# Nanobody substitutions against a bacterial virulence protein

The target was a bacterial virulence protein, possibly a single domain of it: MIKSIDHIVLTAQNIEQTITFYCDVLEMQLETFAPPDGSPARQALKFGNQKINLHDAKAPYVPHAKNPTSGAIDICFLSDLSIQEWIKRFGSHNIPIENGPVQKTGATGPLMSIYVRDPDGSLIEISNQI

The starting nanobody, numbered sequentially along its chain: QVQLVESGGGLVQAGGSLRLSCAASGFTSSNYTMAWFRRAPGKEREFVAAIPWSEDDTYYTDSVKGRFTISRDHAKNTVSLQMNSLRPEDTAVYYCARARTNDESQITANIGYWGQGTRVTVSA

Folding the sequences together gives this model.
């Protein structure tokens, strides 16, 4: 029986810009590991009990999605930091709020959400449970 | 509004001691790997010490092992660097930093935030 999402893969056009957004703005943690077979180091973004594995769009690791395309993710993150604090944080990093604050239906109940774009144009929703 | 503000720099004679402090605001520093770097005149910034958020151990560059101690105070949200047995080659501007990672080999390449620095001068 499926319990939860353990991880997803994000295909990034520019790994460094992606790391800056997710680690410095969203405050995720960077994990770098070298595979034992000597292949290039791989990177992941960790948060809570989950992670996002990063693939470089120029050379996605095998196996990968059929269309490993940058800008293709649409995802909602829950946060205990207030939406008002997120608006201030995005403003200080010159990241426009594309939509919100707006009420949405979440998996566990209603959400108050705002929407931004990551460096590749992926749609990022940040939500408080209400 | 992440801010890192260093203090405690100054002039000291060789063999002396100084304690640097880094006041963190806008985040809880015990939730992050915190590090000290230094830049000597005419040199590139180099790693000095780090304290990972979830580790029991601390990391040091070889030239300061046994002389410098990094620590944190959760109540004050500060990170400190105790520098003992100072040498003239320890003369530098010292910077506090918040790292994106706990991996010692990756810290230098993965700093998200820097303090403005505090000057330490060790006279012969």
């Amino acid at each position: 029986m499926i319990k939860s999402i353990d991880h997803i893969v994000l295909t990034a056009q520019n790994i460094e810009q992606t790391i800056t957004f997710y680690c410095d703005v969203l405050e995720m943690q960077l994990e770098t590991f070298a595979p034992p077979d000597g292949s290039p180091a791989r990177q992941a973004l960790k948060f809570g009990n989950q992670k996002i594995n990063l693939h470089d769009a120029k050379a996605p690791y095998v196996p990968h999605a059929k269309n490993p395309t940058s800008g293709a993710i649409d995802i909602c993150f829950l946060s205990d930091l207030s939406i008002q604090e997120w608006i201030k944080r995005f403003g200080s990093h010159n990241i426009p709020i594309e939509n919100g604050p707006v009420q949405k239906t979440g998996a566990t109940g209603p959400l108050m959400s705002i929407y931004v774009r990551d460096p590749d144009g992926s749609l990022i929703e940040i939500s408080n449970q209400i | 509004q992440v801010q890192l503000v260093e203090s405690g720099g100054g002039l000291v004679q060789a063999g002396g001691s100084l304690r640097l402090s880094c006041a963190a605001s806008g985040f809880t520093s015990s939730n992050y790997t915190m590090a000290w770097f230094r830049r000597a005149p005419g040199k590139e910034r180099e790693f000095v010490a780090a304290i990972p958020w979830s580790e029991d151990d601390t990391y040091y560059t070889d030239s300061v092992k046994g002389r410098f101690t990094i620590s944190r105070d959760h109540a004050k949200n500060t990170v400190s660097l105790q520098m003992n047995s100072l040498r003239p080659e320890d003369t530098a501007v010292y910077y506090c930093a918040r790292a994106r990672t706990n991996d010692e080999s990756q810290i230098t390449a993965n700093i998200g935030y820097w303090g403005q620095g505090t000057r330490v001068t060790v006279s012969a």

All structures and effects on binding described here came from computation, and none was measured in an experiment.

1. With lysine in place of Arg100, in the nanobody's CDR3 loop, predicted affinity fell relative to the starting design, which served as the reference. The arginine had formed salt bridges with the target's Glu16 and Asp24 while resting against Ile19 and Cys23 on a target helix. Lysine kept that packing, the bridge to Asp24 and a main-chain hydrogen bond with target Leu30, but lost Glu16. Elsewhere, nanobody Thr28 gained a hydrogen bond to target His93, and nanobody Gln106 came away from target Thr32. Conserving the positive charge was evidently not enough, and the substitution was dropped.

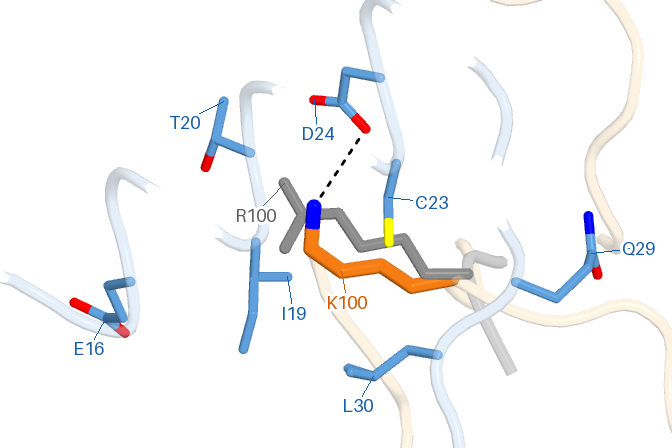
Lysine (orange) in place of Arg100 (gray), with target residues in blue, including Glu16, Ile19, Cys23, Asp24 and Leu30. Throughout, dashed lines are the polar contacts of just the one model drawn; the text goes by what most predictions agree on, which may be fewer bonds.

2. The mutant carrying asparagine in place of Arg100 roughly matched the reference in predicted binding. This short, neutral side chain gave up the salt bridges and the contact with target Ile19, but lay against Cys23 and Leu30, and the main-chain bond to Leu30 survived. Nanobody Thr28 and Gln106 changed as they had with lysine, while nanobody Tyr32 gained contact with target Cys23. The salt bridges therefore seemed dispensable, and losing Glu16 could not by itself explain the lysine result. The reference kept Arg100.

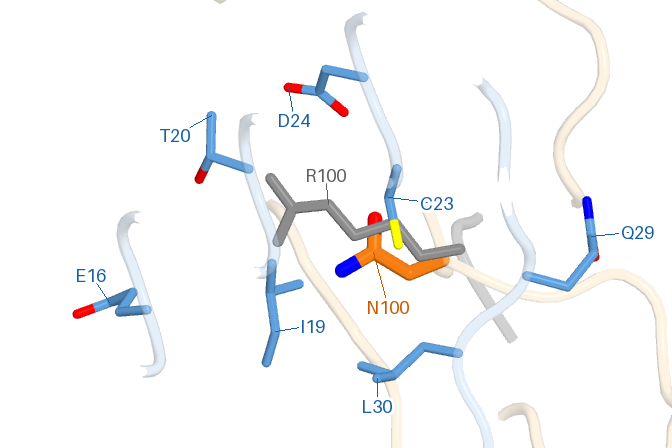
Asparagine in place of Arg100, with target residues including Glu16, Ile19, Cys23, Asp24 and Leu30.

3. Valine in place of Asn110, in CDR3, was predicted to hinder binding severely. The asparagine had rested against Leu30 on a target strand, and the mutant could not be placed on the target with confidence. A hydrophobic residue might look like a natural neighbor for leucine, but valine branches close to the backbone and its side chain cannot form hydrogen bonds. Either property may have mattered. Asn110 stayed.

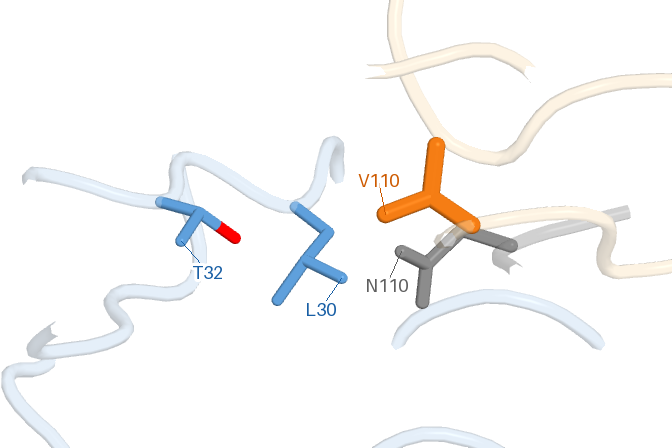
Valine in place of Asn110, with target Leu30 and Thr32.

4. With arginine in place of Gly112, also in CDR3, computed affinity fell far below that of the reference. The glycine had only grazed target Asp24, and although an arginine could in principle pair with that acid, no reliable complex emerged. Glycine fits tight spaces and permits unusual backbone angles, so the loop may have needed its small size or flexibility. It was retained.

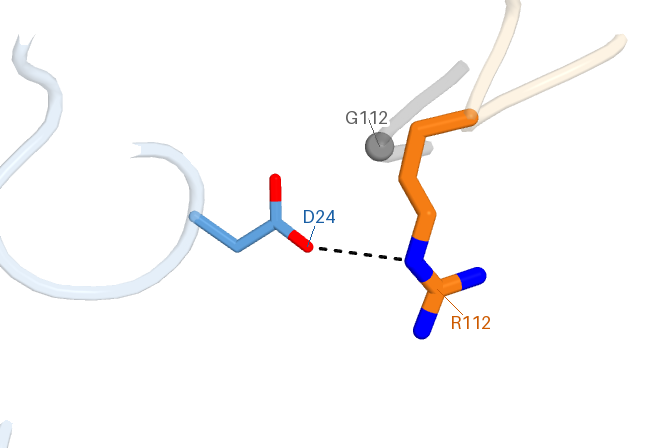
Arginine in place of Gly112, with target Asp24.

5. The mutant with methionine in place of Tyr113, at the end of CDR3, underperformed the reference in modelled binding. The tyrosine had leaned on target Asp24 and hydrogen-bonded to its backbone. Methionine offers neither a flat ring nor a hydroxyl, which plausibly accounted for the loss, though the mutant's position was too uncertain to show new contacts. The reference was unchanged.

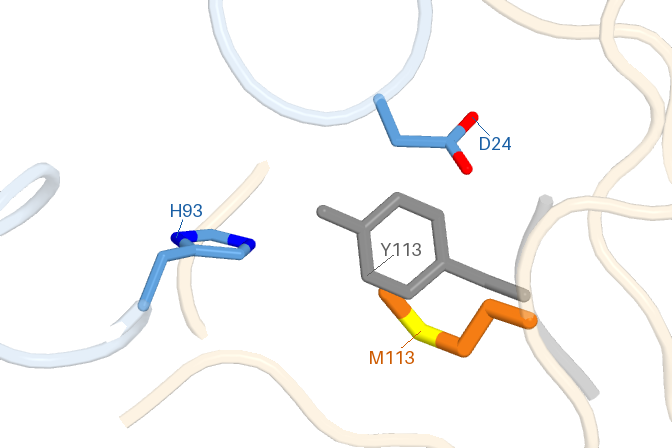
Methionine in place of Tyr113, with target Asp24 and His93.

6. Tyrosine in place of Arg100 helped predicted binding. The salt bridges disappeared, but the tyrosine settled against the target's Ile19, Cys23, Asp24 and Leu30, hydrogen-bonded to Asp24 and preserved the main-chain bond with Leu30. A broad ring with a polar tip probably suited this largely nonpolar patch between helix and strand better than a flexible charged chain or a small amide. Nanobody Thr28 also bonded to target His93, but it had done so with lysine and asparagine too, so that did not set tyrosine apart. This mutant became the reference.

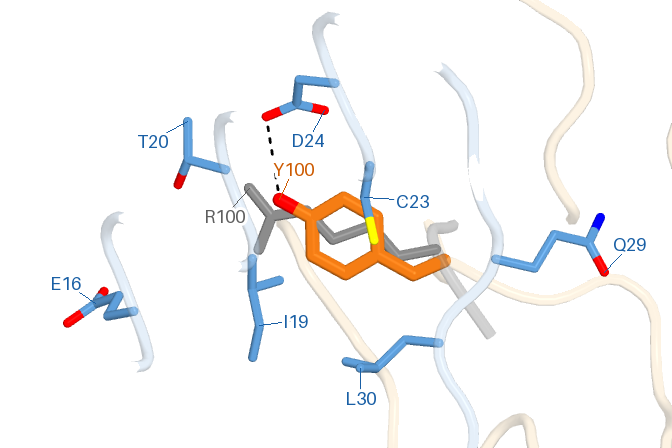
Tyrosine in place of Arg100, with target residues including Glu16, Ile19, Cys23, Asp24 and Leu30.

7. For the mutant with tryptophan in place of Thr28, lysine in place of Tyr100 and tyrosine in place of Ala109, predicted affinity dropped sharply. In the reference, Thr28 in CDR1 had hydrogen-bonded to target His93 and, through its backbone, to Arg89, while Ala109 in CDR3 had sat against target Thr32. The mutant put large rings at these small positions while removing the ring at 100, and it yielded no trustworthy arrangement on the target. The damage could not be assigned to any one substitution, and none was kept.

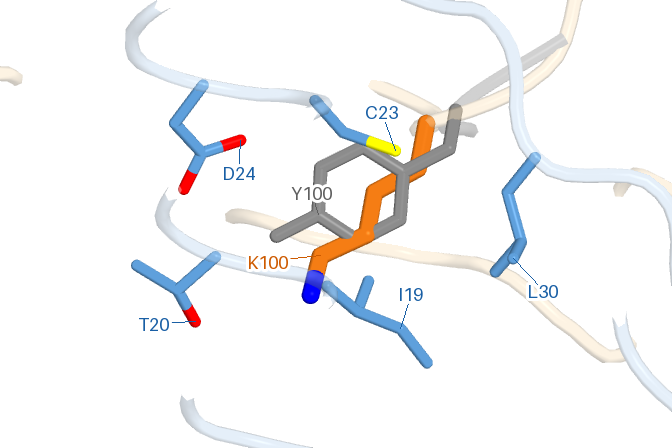
Lysine in place of Tyr100, with target Ile19, Thr20, Cys23, Asp24 and Leu30.

8. The nanobody carrying leucine in place of Asn110 fell far short of the reference in computed binding. In the Tyr100 reference, Asn110 touched the target's Leu30 and Glu31 and hydrogen-bonded to Thr32. With leucine, the modelling no longer settled on a dependable complex. Leucine resembles asparagine in shape but lacks its amide, which suggested that polarity mattered here and that valine's branching had not been the whole problem. Leucine was discarded.

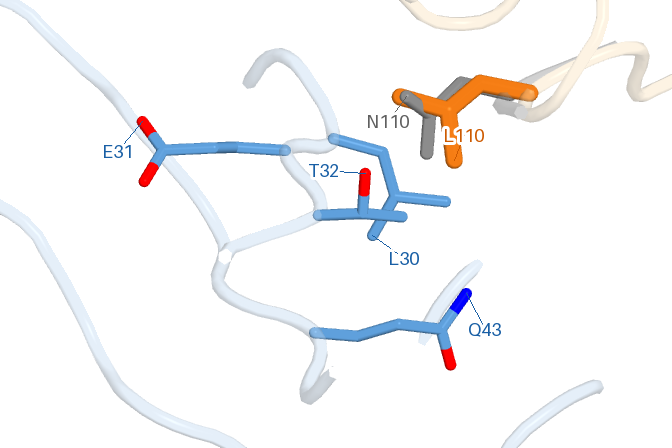
Leucine in place of Asn110, with target Leu30, Glu31, Thr32 and Gln43.

9. Serine in place of Asn110 hindered predicted binding. It stayed against target Leu30 and made a hydrogen bond to that residue's backbone, but lost asparagine's contacts with Glu31 and Thr32. The penalty was milder than with valine or leucine, as might be expected of a side chain that was suitably polar but too short to reach along the strand. The reference kept its asparagine.

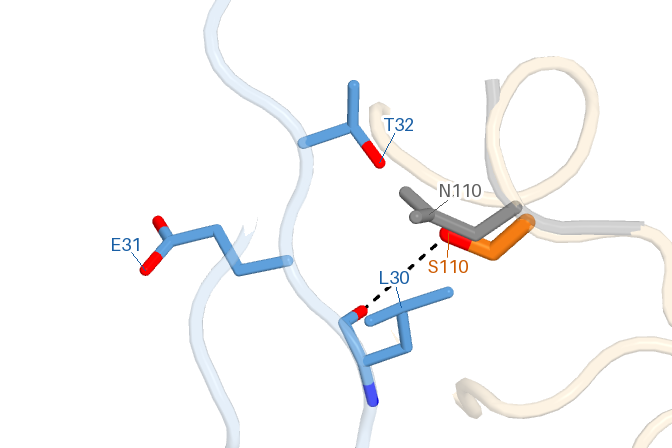
Serine in place of Asn110, with target Leu30, Glu31 and Thr32.

10. With aspartate in place of Tyr32, in CDR1, modelled affinity stayed about level. The tyrosine's hydrogen bond to the backbone of target Cys23 was gone, and the new negative charge sat near the similarly charged target Asp24. Nanobody Thr28 lost its bonds to target Arg89 and His93, as did nanobody Ser29 to target Glu27. Meanwhile, nanobody Asn31 bonded to the backbone of Glu27 and met target Gln29, which may have offset those losses. The substitution was not adopted.

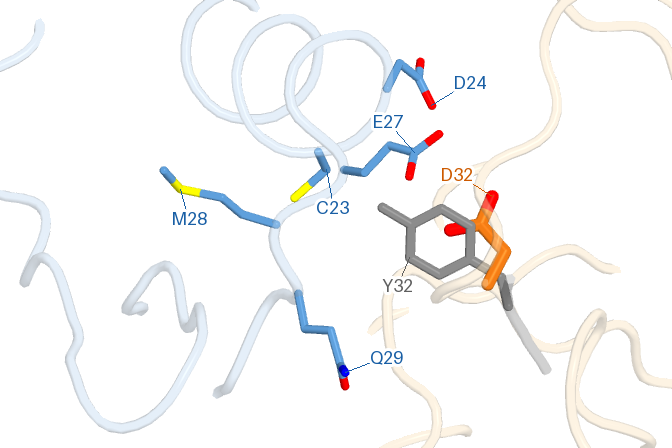
Aspartate in place of Tyr32, with target Cys23, Asp24, Glu27, Met28 and Gln29.

11. The mutant with valine in place of Asn110, this time alongside Tyr100, greatly underperformed the reference in predicted binding. As before, its placement on the target was uncertain. Valine's side chain could not reproduce asparagine's hydrogen bond to target Thr32, and the same outcome in both backgrounds strengthened the case for a polar residue here. Asn110 remained.

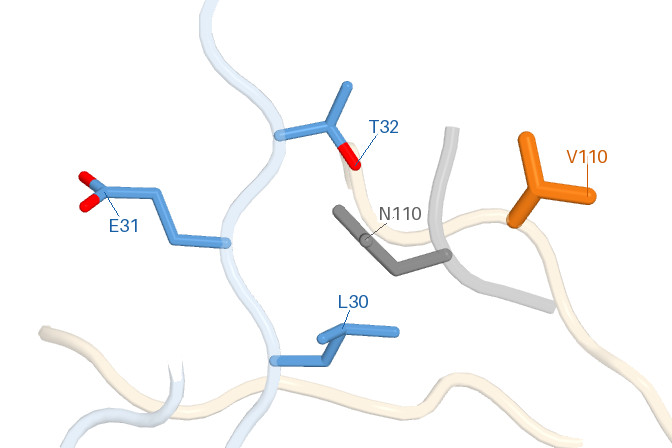
Valine in place of Asn110, with the mutant laid onto the earlier design's pose beside target Leu30, Glu31 and Thr32.

12. Together, arginine in place of Ser30, asparagine in place of Asp57 and serine in place of Thr101 were predicted to help binding. In CDR1, Ser30 had made no lasting contact, whereas Arg30 hydrogen-bonded to target Glu27 through its backbone. Position 57 in CDR2 had no steady partner before or after, and position 101 in CDR3 still only brushed target Gln29 and Leu30. Nearby, nanobody Asn102 gained a hydrogen bond to Gln29, while nanobody Ser29 lost its bond to Glu27. The benefit may have come from small loop adjustments, but no single substitution could be credited. All three entered the new reference.

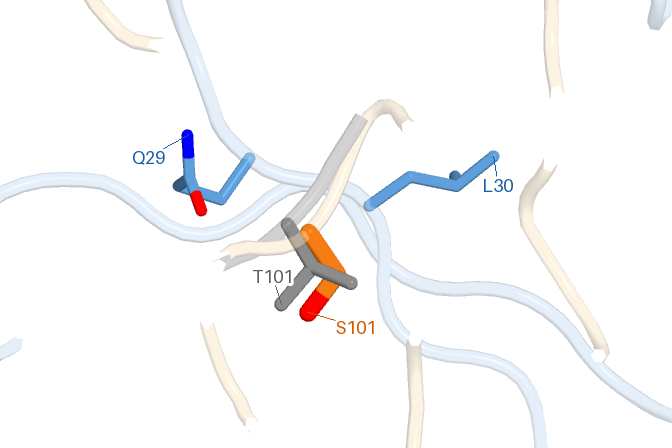
Serine in place of Thr101, with target Gln29 and Leu30.

13. With phenylalanine in place of Asn102, in CDR3, computed affinity fell steeply. The asparagine had engaged target Gln29 through both backbone and side-chain hydrogen bonds, and the mutant produced no convincing complex. Amides pair well because each can donate and accept hydrogen bonds, so a bulky nonpolar ring was probably a poor partner for this glutamine. Asn102 was kept.

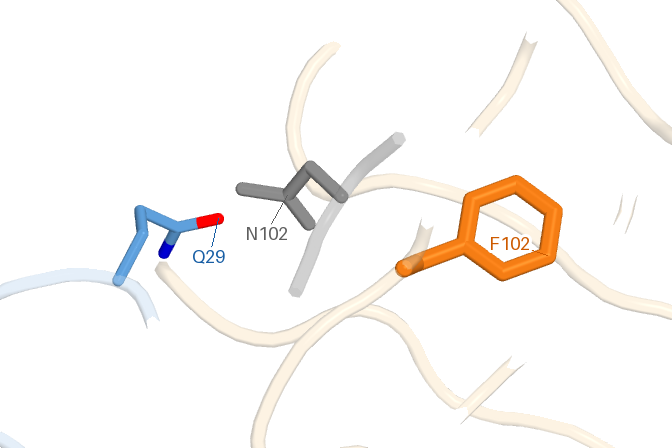
Phenylalanine in place of Asn102, with the mutant laid onto the earlier design's pose beside target Gln29.

14. The mutant carrying threonine in place of Ser101, threonine in place of Asp103 and serine in place of Asn110 trailed far behind the reference in predicted binding. Within CDR3, position 101 still skimmed the target and position 103 still had no stable contact. Ser110 stayed against target Leu30 but lacked the hydrogen bond to Thr32, and nanobody Asn102 lost its side-chain bond to target Gln29. Serine at 110 had been unfavorable alone and probably contributed, though the share of each substitution was unresolved. None was carried forward.

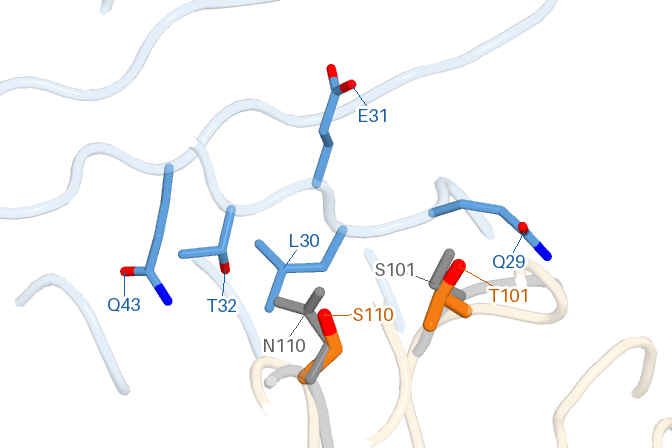
Serine in place of Asn110 and threonine in place of Ser101, with target Gln29, Leu30, Glu31, Thr32 and Gln43.

15. Isoleucine in place of Pro52, in CDR2, improved modelled binding. Neither residue made steady contact with the target, so direct contacts did not explain the gain. The changes lay elsewhere: nanobody Thr28 gained a hydrogen bond to target Arg89, and nanobody Asn31 bonded to target Gln29 and the backbone of Glu27, while nanobody Gln106 lost its packing against target Thr32. Replacing a rigid proline may have let the neighboring CDR1 loop sit differently. This mutant became the reference.

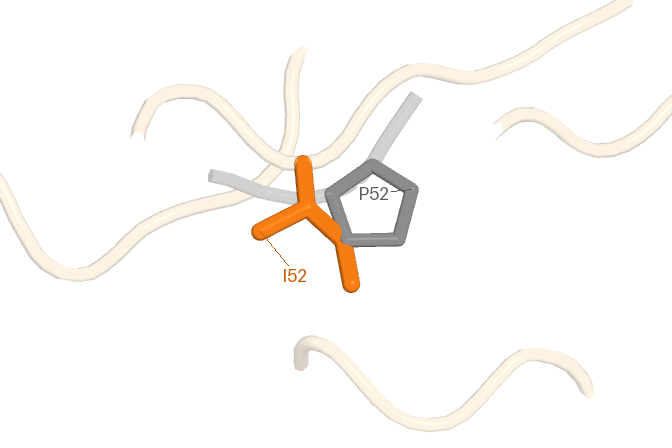
Isoleucine in place of Pro52, with no target residue close enough to be drawn.

16. With lysine in place of Ser29, glutamine in place of Arg30 and alanine in place of Ser101, predicted affinity declined sharply. Ser29 had nestled against target Asp24 and Glu27, whereas lysine scarcely reached Glu27 despite its complementary charge. Positions 30 and 101 made only glancing contact before and after. Nanobody Asn31 lost its bonds to target Glu27 and Gln29, and the backbone of nanobody Tyr100 lost its bond to Gln29. The long lysine may have displaced CDR1, but it was not tested alone. The reference stood.

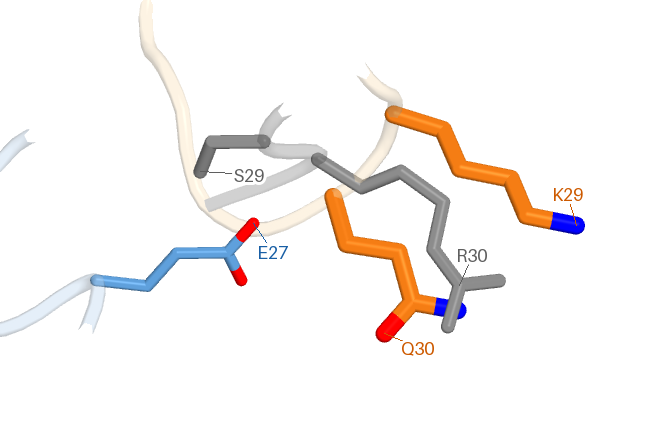
Lysine in place of Ser29 and glutamine in place of Arg30, with the old binder laid onto the new pose beside target Glu27.

The best design overall was mutant 15, which carried Arg30, Ile52, Asn57, Tyr100 and Ser101. Its interface was modelled with confidence, and it was predicted to bind far better than the starting nanobody.

Its sequence was: QVQLVESGGGLVQAGGSLRLSCAASGFTSRNYTMAWFRRAPGKEREFVAAIIWSEDNTYYTDSVKGRFTISRDHAKNTVSLQMNSLRPEDTAVYYCARAYSNDESQITANIGYWGQGTRVTVSA

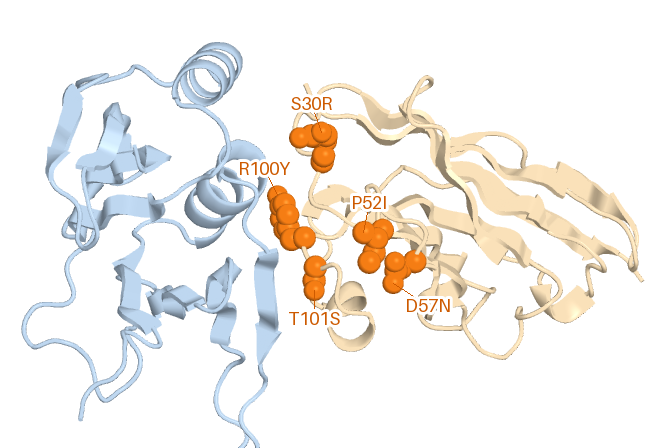
The whole final complex, with the target in pale blue, the nanobody in pale orange and the side chains that differ from the start as orange spheres.

Against this target, the predictions favored a binder that covered the helix bearing Ile19, Cys23 and Asp24 and offered polar partners to the strand from Gln29 to Thr32. On the nanobody, tyrosine did best of the residues tried at 100, combining aromatic packing with a hydrogen bond. Asparagine was preferred at 102, facing target Gln29, and at 110, facing target Leu30 and Thr32. Near target Asp24, the nanobody's Gly112 and Tyr113 were worth keeping, and its Arg98, which was never varied, supplied a salt bridge.

In CDR1, small polar residues completed the modelled interface, with Thr28 meeting target Arg89 and His93, Ser29 meeting Asp24 and Glu27, and Asn31 meeting Glu27 and Gln29. Away from the contact surface, isoleucine was favored over proline at nanobody position 52. The predictions argued against hydrophobic replacements at 102 and 110, a shorter serine at 110, methionine at 113, lysine at 100 and arginine at 112. Despite the acidic residues at this site, they appeared to reward close packing and well-placed hydrogen bonds more than positive charge.